Nanobody substitutions against a DUF1850 domain-containing protein

The target is a DUF1850 domain-containing protein from Pseudomonadota: MSGLCLLSGALGAFLPAGSFTLAWLHSIEQVRWEEDWRIVAAGPAYVLQLDAARVHGSAAGMEPPPGARLRDGVWHYTADDLRVDTLDLAHSPYTAGYELCIDGHCRALSEYLTGIGSGPATIRLRGCEGPGD

The starting binder is a nanobody, numbered sequentially: DVQLVESGGGLVQPGGSLRLSCVASGFTFSGYAMGWVRQAPGKGLEWVSEISRIGAKYYADSVKGRFAISRDNAKNTLYLQMNRLKPEDTAVYYCARGEVGNGVFIYAGQGTQVTVSS

This is the structural model for those sequences.
């Protein structure tokens, strides 16, 4: 079963999901960003595909990306050409951090990694095979 | 591992233009916000501009309308087009990889000097 792996040093977690939303507060604008990602098989490995992004609020001082559309106070962007092998996300006591949302349920990214603590670290997201089926 | 190499600085007269480049390596460039910060002589770091992984662009008020940030993900390169340069733009300009969600840039290069004077 494929899904999402979260890794930080010796810590790891597996989430049996085909997609997820990554959310955070942009510190310069103080608005919420959301990104919708899919886990996609690419031969023997997996990639993360960005499908869409949303920027809530006025986004003052932002030039939206080409093709962004404003709908009900939220800028919507669709993408189909941004793929990465991993997402490396900072975990720090000095940042608001990220939320990871699966099936409409959002939790702080660190809540998925038992033992991570509050010290500085990097949490790596990647597609992976789960424990055997 | 992460390397950021800035270039394109120089001496220009007020009203002139420069284009800064930053070549990145050691990470998946397209997966990160990138930006420019600068440090004028005797001053602290000042945030200048940022571009998200999806191409959304942000500018400090002091450069808005004069500077244009861009990225070429195929070449792992970040750009800053600087037009109508002023003496107060004189600084060392650093390319930085953004940490999304806090506006703090953890990785930066050695910088490139921009000097605007008559």
């Amino acid at each position: 079963m494929s899904g999402l792996c979260l890794l930080s040093g010796a810590l790891g977690a597996f989430l049996p999901a085909g997609s997820f939303t990554l959310a955070w507060l942009h510190s310069i604008e103080q608005v919420r960003w959301e990104e919708d990602w899919r886990i996609v098989a690419a031969g023997p490995a997996y990639v993360l595909q960005l499908d869409a992004a949303r920027v809530h609020g006025s986004a003052a001082g932002m030039e939206p990306p080409p093709g962004a559309r404003l709908r009900d106070g939220v800028w919507h962007y669709t993408a189909d050409d941004l793929r990465v092998d991993t997402l490396d996300l900072a975990h720090s006591p000095y940042t608001a951090g990220y939320e990871l949302c699966i099936d409409g349920h959002c939790r702080a990214l660190s809540e998925y990694l038992t033992g991570i603590g509050s010290g500085p670290a990097t949490i790596r997201l990647r597609g992976c095979e789960g424990p055997g089926d | 591992d992460v390397q950021l190499v800035e270039s394109g600085g120089g001496l220009v007269q007020p009203g002139g233009s420069l284009r800064l480049s930053c070549v990145a390596s050691g990470f998946t460039f397209s997966g990160y916000a990138m930006g420019w910060v600068r440090q004028a002589p005797g001053k602290g770091l000042e945030w200048v501009s940022e571009i998200s992984r999806i191409g959304a662009k942000y500018y400090a008020d002091s450069v808005k309308g004069r500077f244009a940030i861009s990225r070429d993900n195929a070449k792992n390169t970040l750009y800053l087009q600087m037009n109508r340069l002023k003496p107060e733009d004189t600084a060392v300009y650093y390319c930085a990889r953004g940490e999304v969600g806090n506006g703090v840039f953890i990785y930066a290069g050695q910088g490139t000097q921009v000097t605007v004077s008559s």

All structures and binding outcomes here are predictions from modeled complexes, not measurements.

Q: Binder K57 lies against target E63, their backbones hydrogen-bonded, and binder E99 touches target A90. Are K57N and E99W together predicted to be deleterious?

A: Yes, so the starting sequence remains the working design. The mutant has no reliable binding pose, and neither substitution can be singled out.

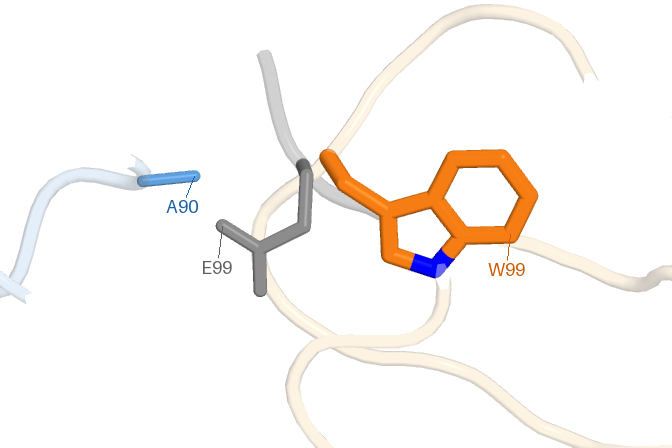
E99W beside target A90, with the old side chain gray, the new one orange and target residues blue. Throughout, dashed lines are the polar contacts of just the one model drawn; the text goes by what most predictions agree on, which may be fewer bonds.

Q: Binder G55 grazes target E63 and P65. Would predicted binding be better or worse after G55E?

A: Better, and G55E enters the working design. The glutamate only grazes the same residues, so the contacts do not explain the gain.

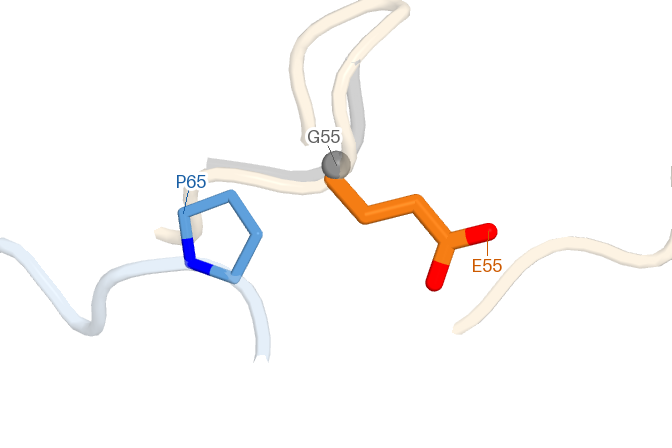
G55E beside target P65.

Q: Binder S30 brushes target L82, R83 and V84, while binder I106 has no lasting contact. Is modeled binding preserved, improved or reduced following S30K and I106D?

A: Improved, and both are kept. The lysine skims target D81, L82 and R83, and the aspartate finds no steady partner, leaving the cause unclear.

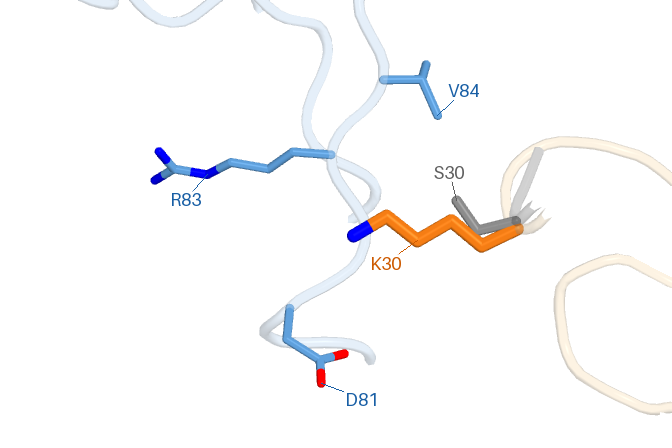
S30K with target D81, R83 and V84.

Q: Binder G31 lightly touches target L82, V84 and L87. Binder R53 forms a salt bridge with target E35 and rests on W37 and L82, while binder K57 holds target E63. Are G31Y, R53V and K57M expected to harm binding?

A: Yes, severely. No credible pose emerges. Valine cannot form the salt bridge and tyrosine may crowd the target, but their effects are not separated here.

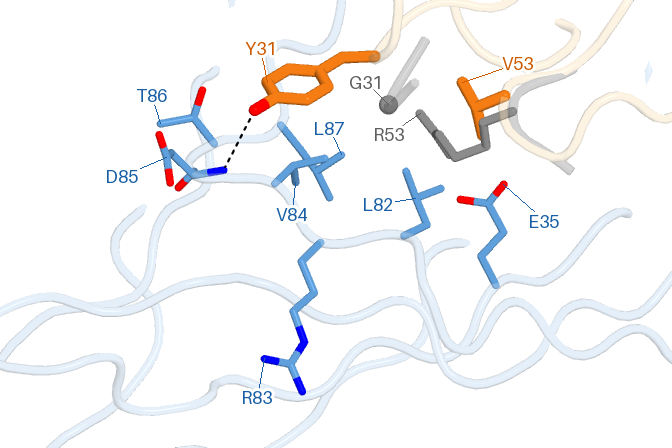
R53V and G31Y with target E35 and L82 through L87.

Q: Binder Y32 leans on target D88 and hydrogen-bonds to its backbone. Would the nanobody bind better or worse after Y32F?

A: Neither; predicted binding is similar, and Y32 stays. Phenylalanine keeps the packing without the bond, suggesting that the hydroxyl is dispensable. Elsewhere, binder K30 engages target L82 through V84, and binder Y58 loses its bond to target W33.

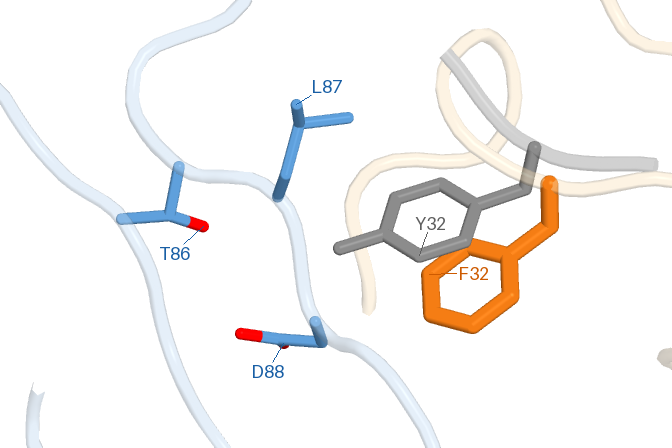
Y32F with target T86, L87 and D88.

Q: Binder R53 pairs with target E35. Binder Y58 sits among target H26, I28, E29, W33 and M62, hydrogen-bonding to E29 and W33. Is predicted binding preserved, improved or reduced following R53L and Y58H?

A: Greatly reduced. Leucine still meets target W37 and L82 but loses E35, while histidine gives up target I28 and the bond to W33. The lost polar interactions are a plausible cause.

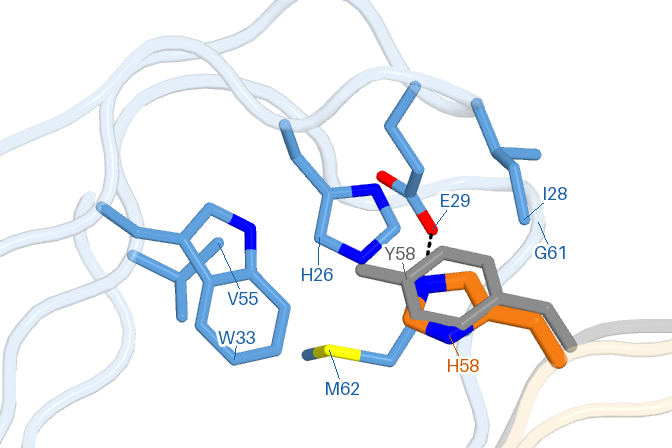
Y58H with target H26, I28, E29, W33 and M62.

Q: Binder E55 now rests on target P66, binder V104 grazes target A90 and T95, and binder D106 has no stable partner. Are E55D, V104I and D106I predicted to be deleterious?

A: Yes. The shorter aspartate loosens its contact with target P66, and binder I104 only brushes target T95. Binder I106 gains target A90 and binder E99 gains target Y98, so the contacts offer no simple explanation.

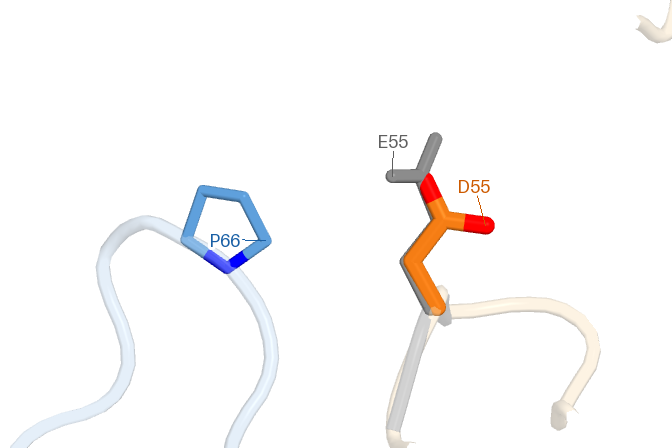
E55D beside target P66.

Q: Binder A56 nestles against target W33, M62 and P65, binder K57 bonds to target E63, and binder V104 skims target A90 and T95. Would modeled binding be better or worse after A56L, K57L and V104Y?

A: Much worse. The nanobody cannot be placed with confidence. Leucine may overfill the alanine's space, though either other substitution could be responsible.

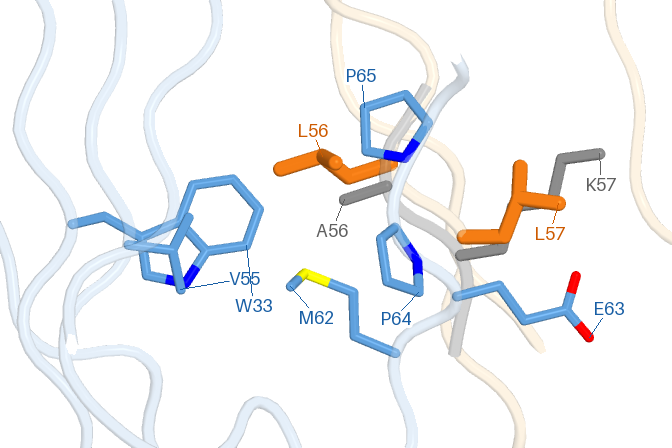
A56L and K57L with target W33, M62, E63 and P65.

Q: Binder E50 hydrogen-bonds to target H26, while binder R53 and K57 engage target E35 and E63, respectively. Is predicted binding preserved, improved or reduced following E50N, R53M and K57R?

A: Sharply reduced, with no dependable pose. Removing the charges that face target H26 and E35 may be the reason.

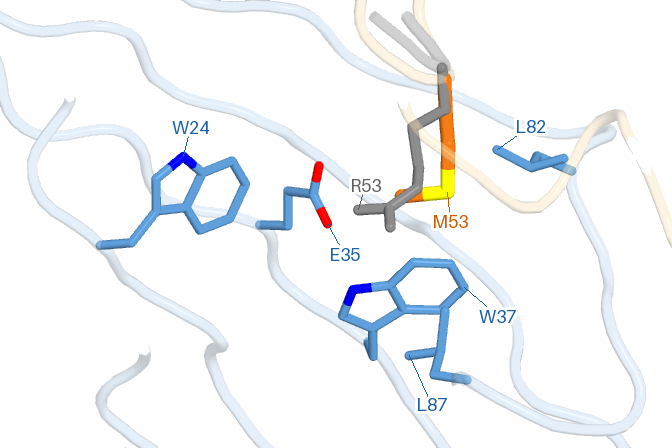
R53M with target W24, E35, W37, L82 and L87.

Q: Binder Y58 hydrogen-bonds to target E29 and W33, binder E99 to target W24, and binder N102 to target S27. Are Y58M, E99Y and N102T expected to weaken binding?

A: Yes. Methionine keeps most of the packing but neither hydrogen bond. The new tyrosine trades target W24 for D88, L89, A90 and a bond to T122. Threonine touches target Y98 and bonds to S27 through its own backbone. These contacts apparently fail to replace those lost.

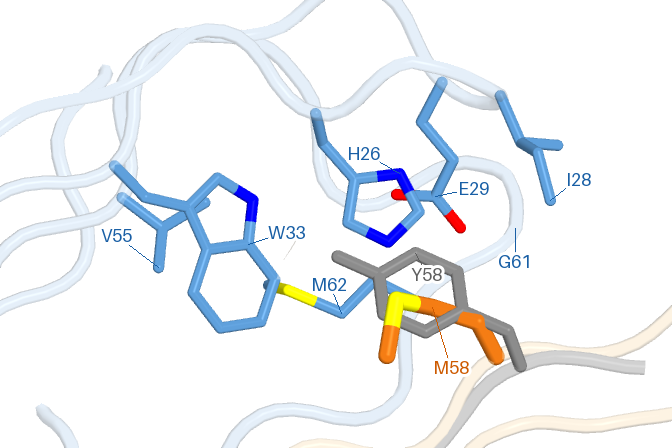
Y58M with target H26, I28, E29, W33 and M62.

Q: Binder Y32 holds target D88, binder V104 brushes target A90 and T95, and binder F105 has no persistent contact. Would predicted binding be better or worse after Y32S, V104N and F105Y?

A: Better, and all three join the working design. Serine releases target D88, asparagine settles against target A90 and T95, and the new tyrosine grazes A90. Binder T28 gains hydrogen bonds to target D85 and T86, while binder positions 56 to 58 shed some packing. The gain may reflect a shift in how the nanobody sits.

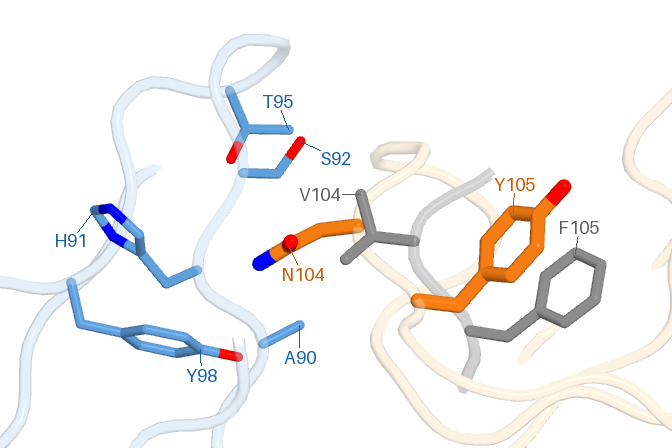
V104N and F105Y with target A90, S92, T95 and Y98.

Q: Binder E55 now skims target E63 through P66, and the backbone of binder G101 bonds to target S27. Is modeled binding preserved, improved or reduced following E55G and G101A?

A: Preserved, and the working design stands. Glycine grazes target E63 and alanine retains the bond to target S27. The glutamate may matter little in this setting, unless alanine offsets its loss.

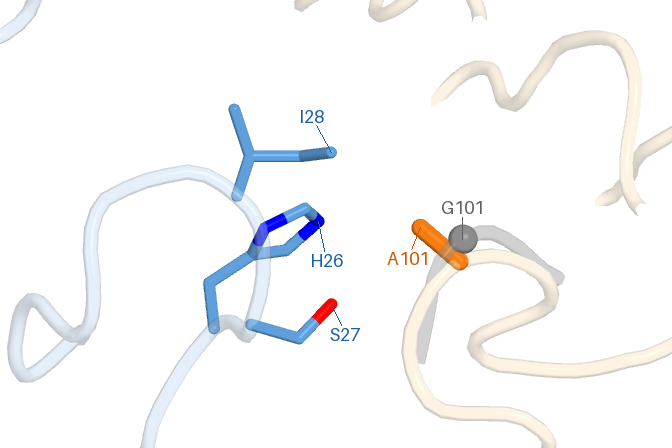
G101A with target H26, S27 and I28.

Q: Binder G101 meets target S27 through its backbone. Is G101L alone predicted to be deleterious?

A: No, it is neutral, and is not adopted. Leucine keeps the bond and adds packing against target H26, S27 and I28. There seems to be room here, but little reward for filling it.

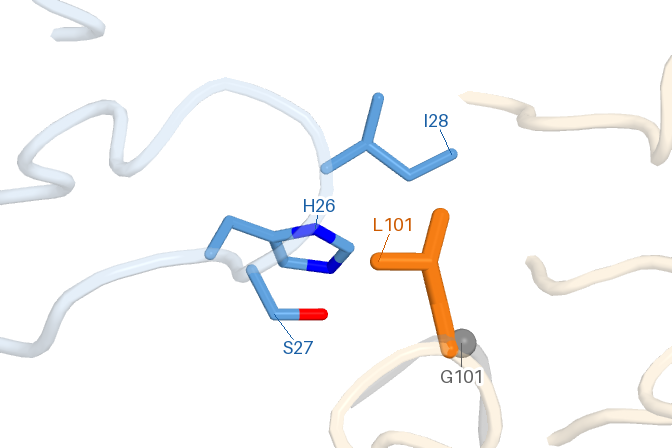
G101L with target H26, S27 and I28.

Q: At the same glycine beside target S27, would predicted binding be better or worse after G101H?

A: Worse. Histidine hydrogen-bonds to target H26 and S27 and touches I28. However, binder E50 and E99 lose packing against target H26 and Y98, respectively, and binder N102 loses its bond to the target L25 backbone. Since leucine fits, the polar ring probably disturbs its neighbors through more than bulk alone.

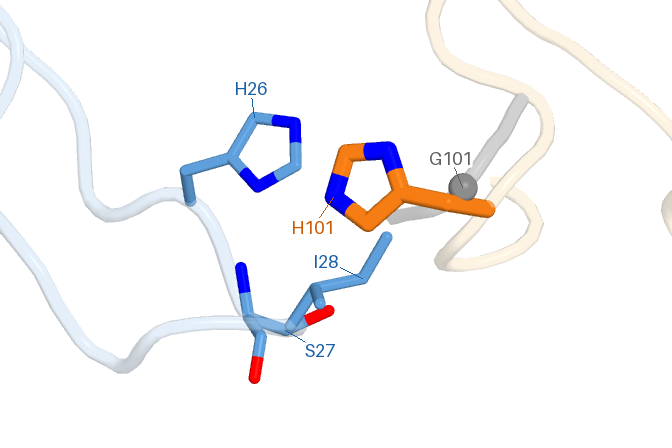
G101H with target H26, S27 and I28.

Q: Binder G31 makes only glancing contact with target V84 and L87. Is modeled binding preserved, improved or reduced following G31W?

A: Greatly reduced, and no convincing pose remains. Tryptophan probably cannot fit: a glycine with little contact need not have free space beside it.

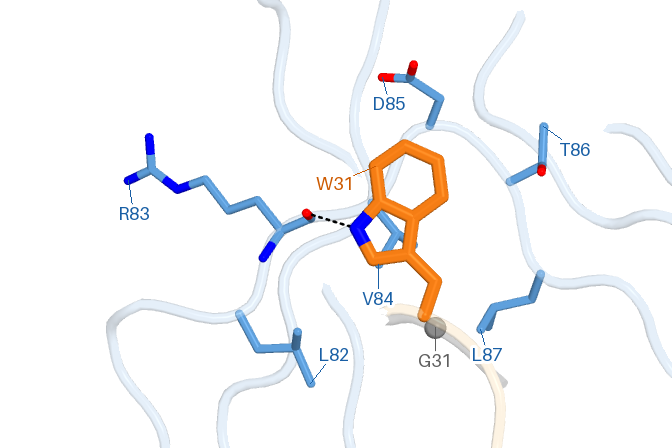
G31W with target L82 through L87.

Q: Binder N104 rests against target A90 and T95. Is N104A expected to be deleterious?

A: Yes. Alanine merely brushes target S92 and T95, and binder E99 and G101 lose their respective bonds to target Y98 and S27. Valine and isoleucine also made little contact here, so asparagine's shape and polarity may help seat the binder loop.

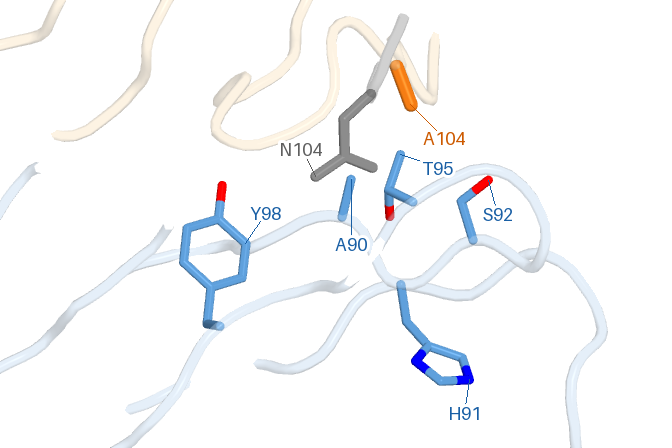
N104A with target A90, S92, T95 and Y98.

Q: Binder T28 touches target V84 and bonds to D85 and T86, binder R53 pairs with target E35, and binder Y58 bonds to target W33. Would predicted binding be better or worse after T28M, R53I and Y58W?

A: Worse. All three new side chains still lie against the target, but those hydrogen bonds and the salt bridge disappear. Hydrophobic contact alone seems a poor replacement.

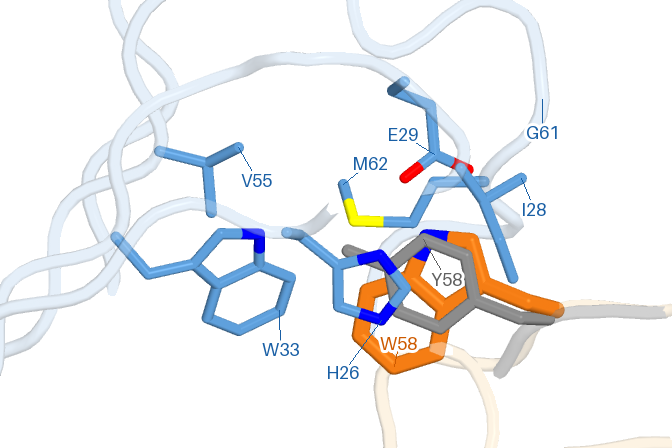
Y58W with target H26, I28, E29, W33 and M62.

The best design carries S30K, Y32S, G55E, V104N, F105Y and I106D, and is predicted to bind far better than the start: DVQLVESGGGLVQPGGSLRLSCVASGFTFKGSAMGWVRQAPGKGLEWVSEISRIEAKYYADSVKGRFAISRDNAKNTLYLQMNRLKPEDTAVYYCARGEVGNGNYDYAGQGTQVTVSS

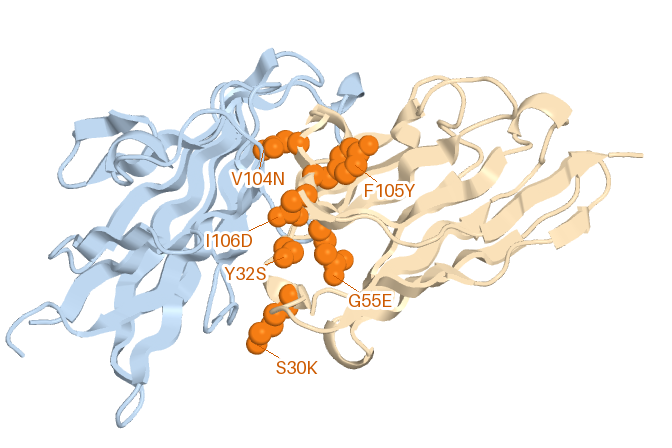
The final complex, with the target pale blue, the binder pale orange and side chains that differ from the start as orange spheres.

The predictions favor binder side chains that combine packing with polar bonds: arginine at 53 for target E35 and W37, tyrosine at 58 for target W33, and threonine at 28 for target D85 and T86. Binder E50, E99 and N102 add bonds to target H26, W24 and S27, respectively. Every mutant replacing one of these, or binder K57 opposite target E63, fares worse, although each carries several substitutions.

Single substitutions give firmer guidance. The predictions favor asparagine over alanine at binder 104, against target A90 and T95, and glycine over tryptophan at binder 31. Binder 101 tolerates leucine but not histidine, and binder 32 can do without its ring. Overall, they favor avoiding bulk at 31 and keeping polar partnerships that added hydrophobic contact would displace.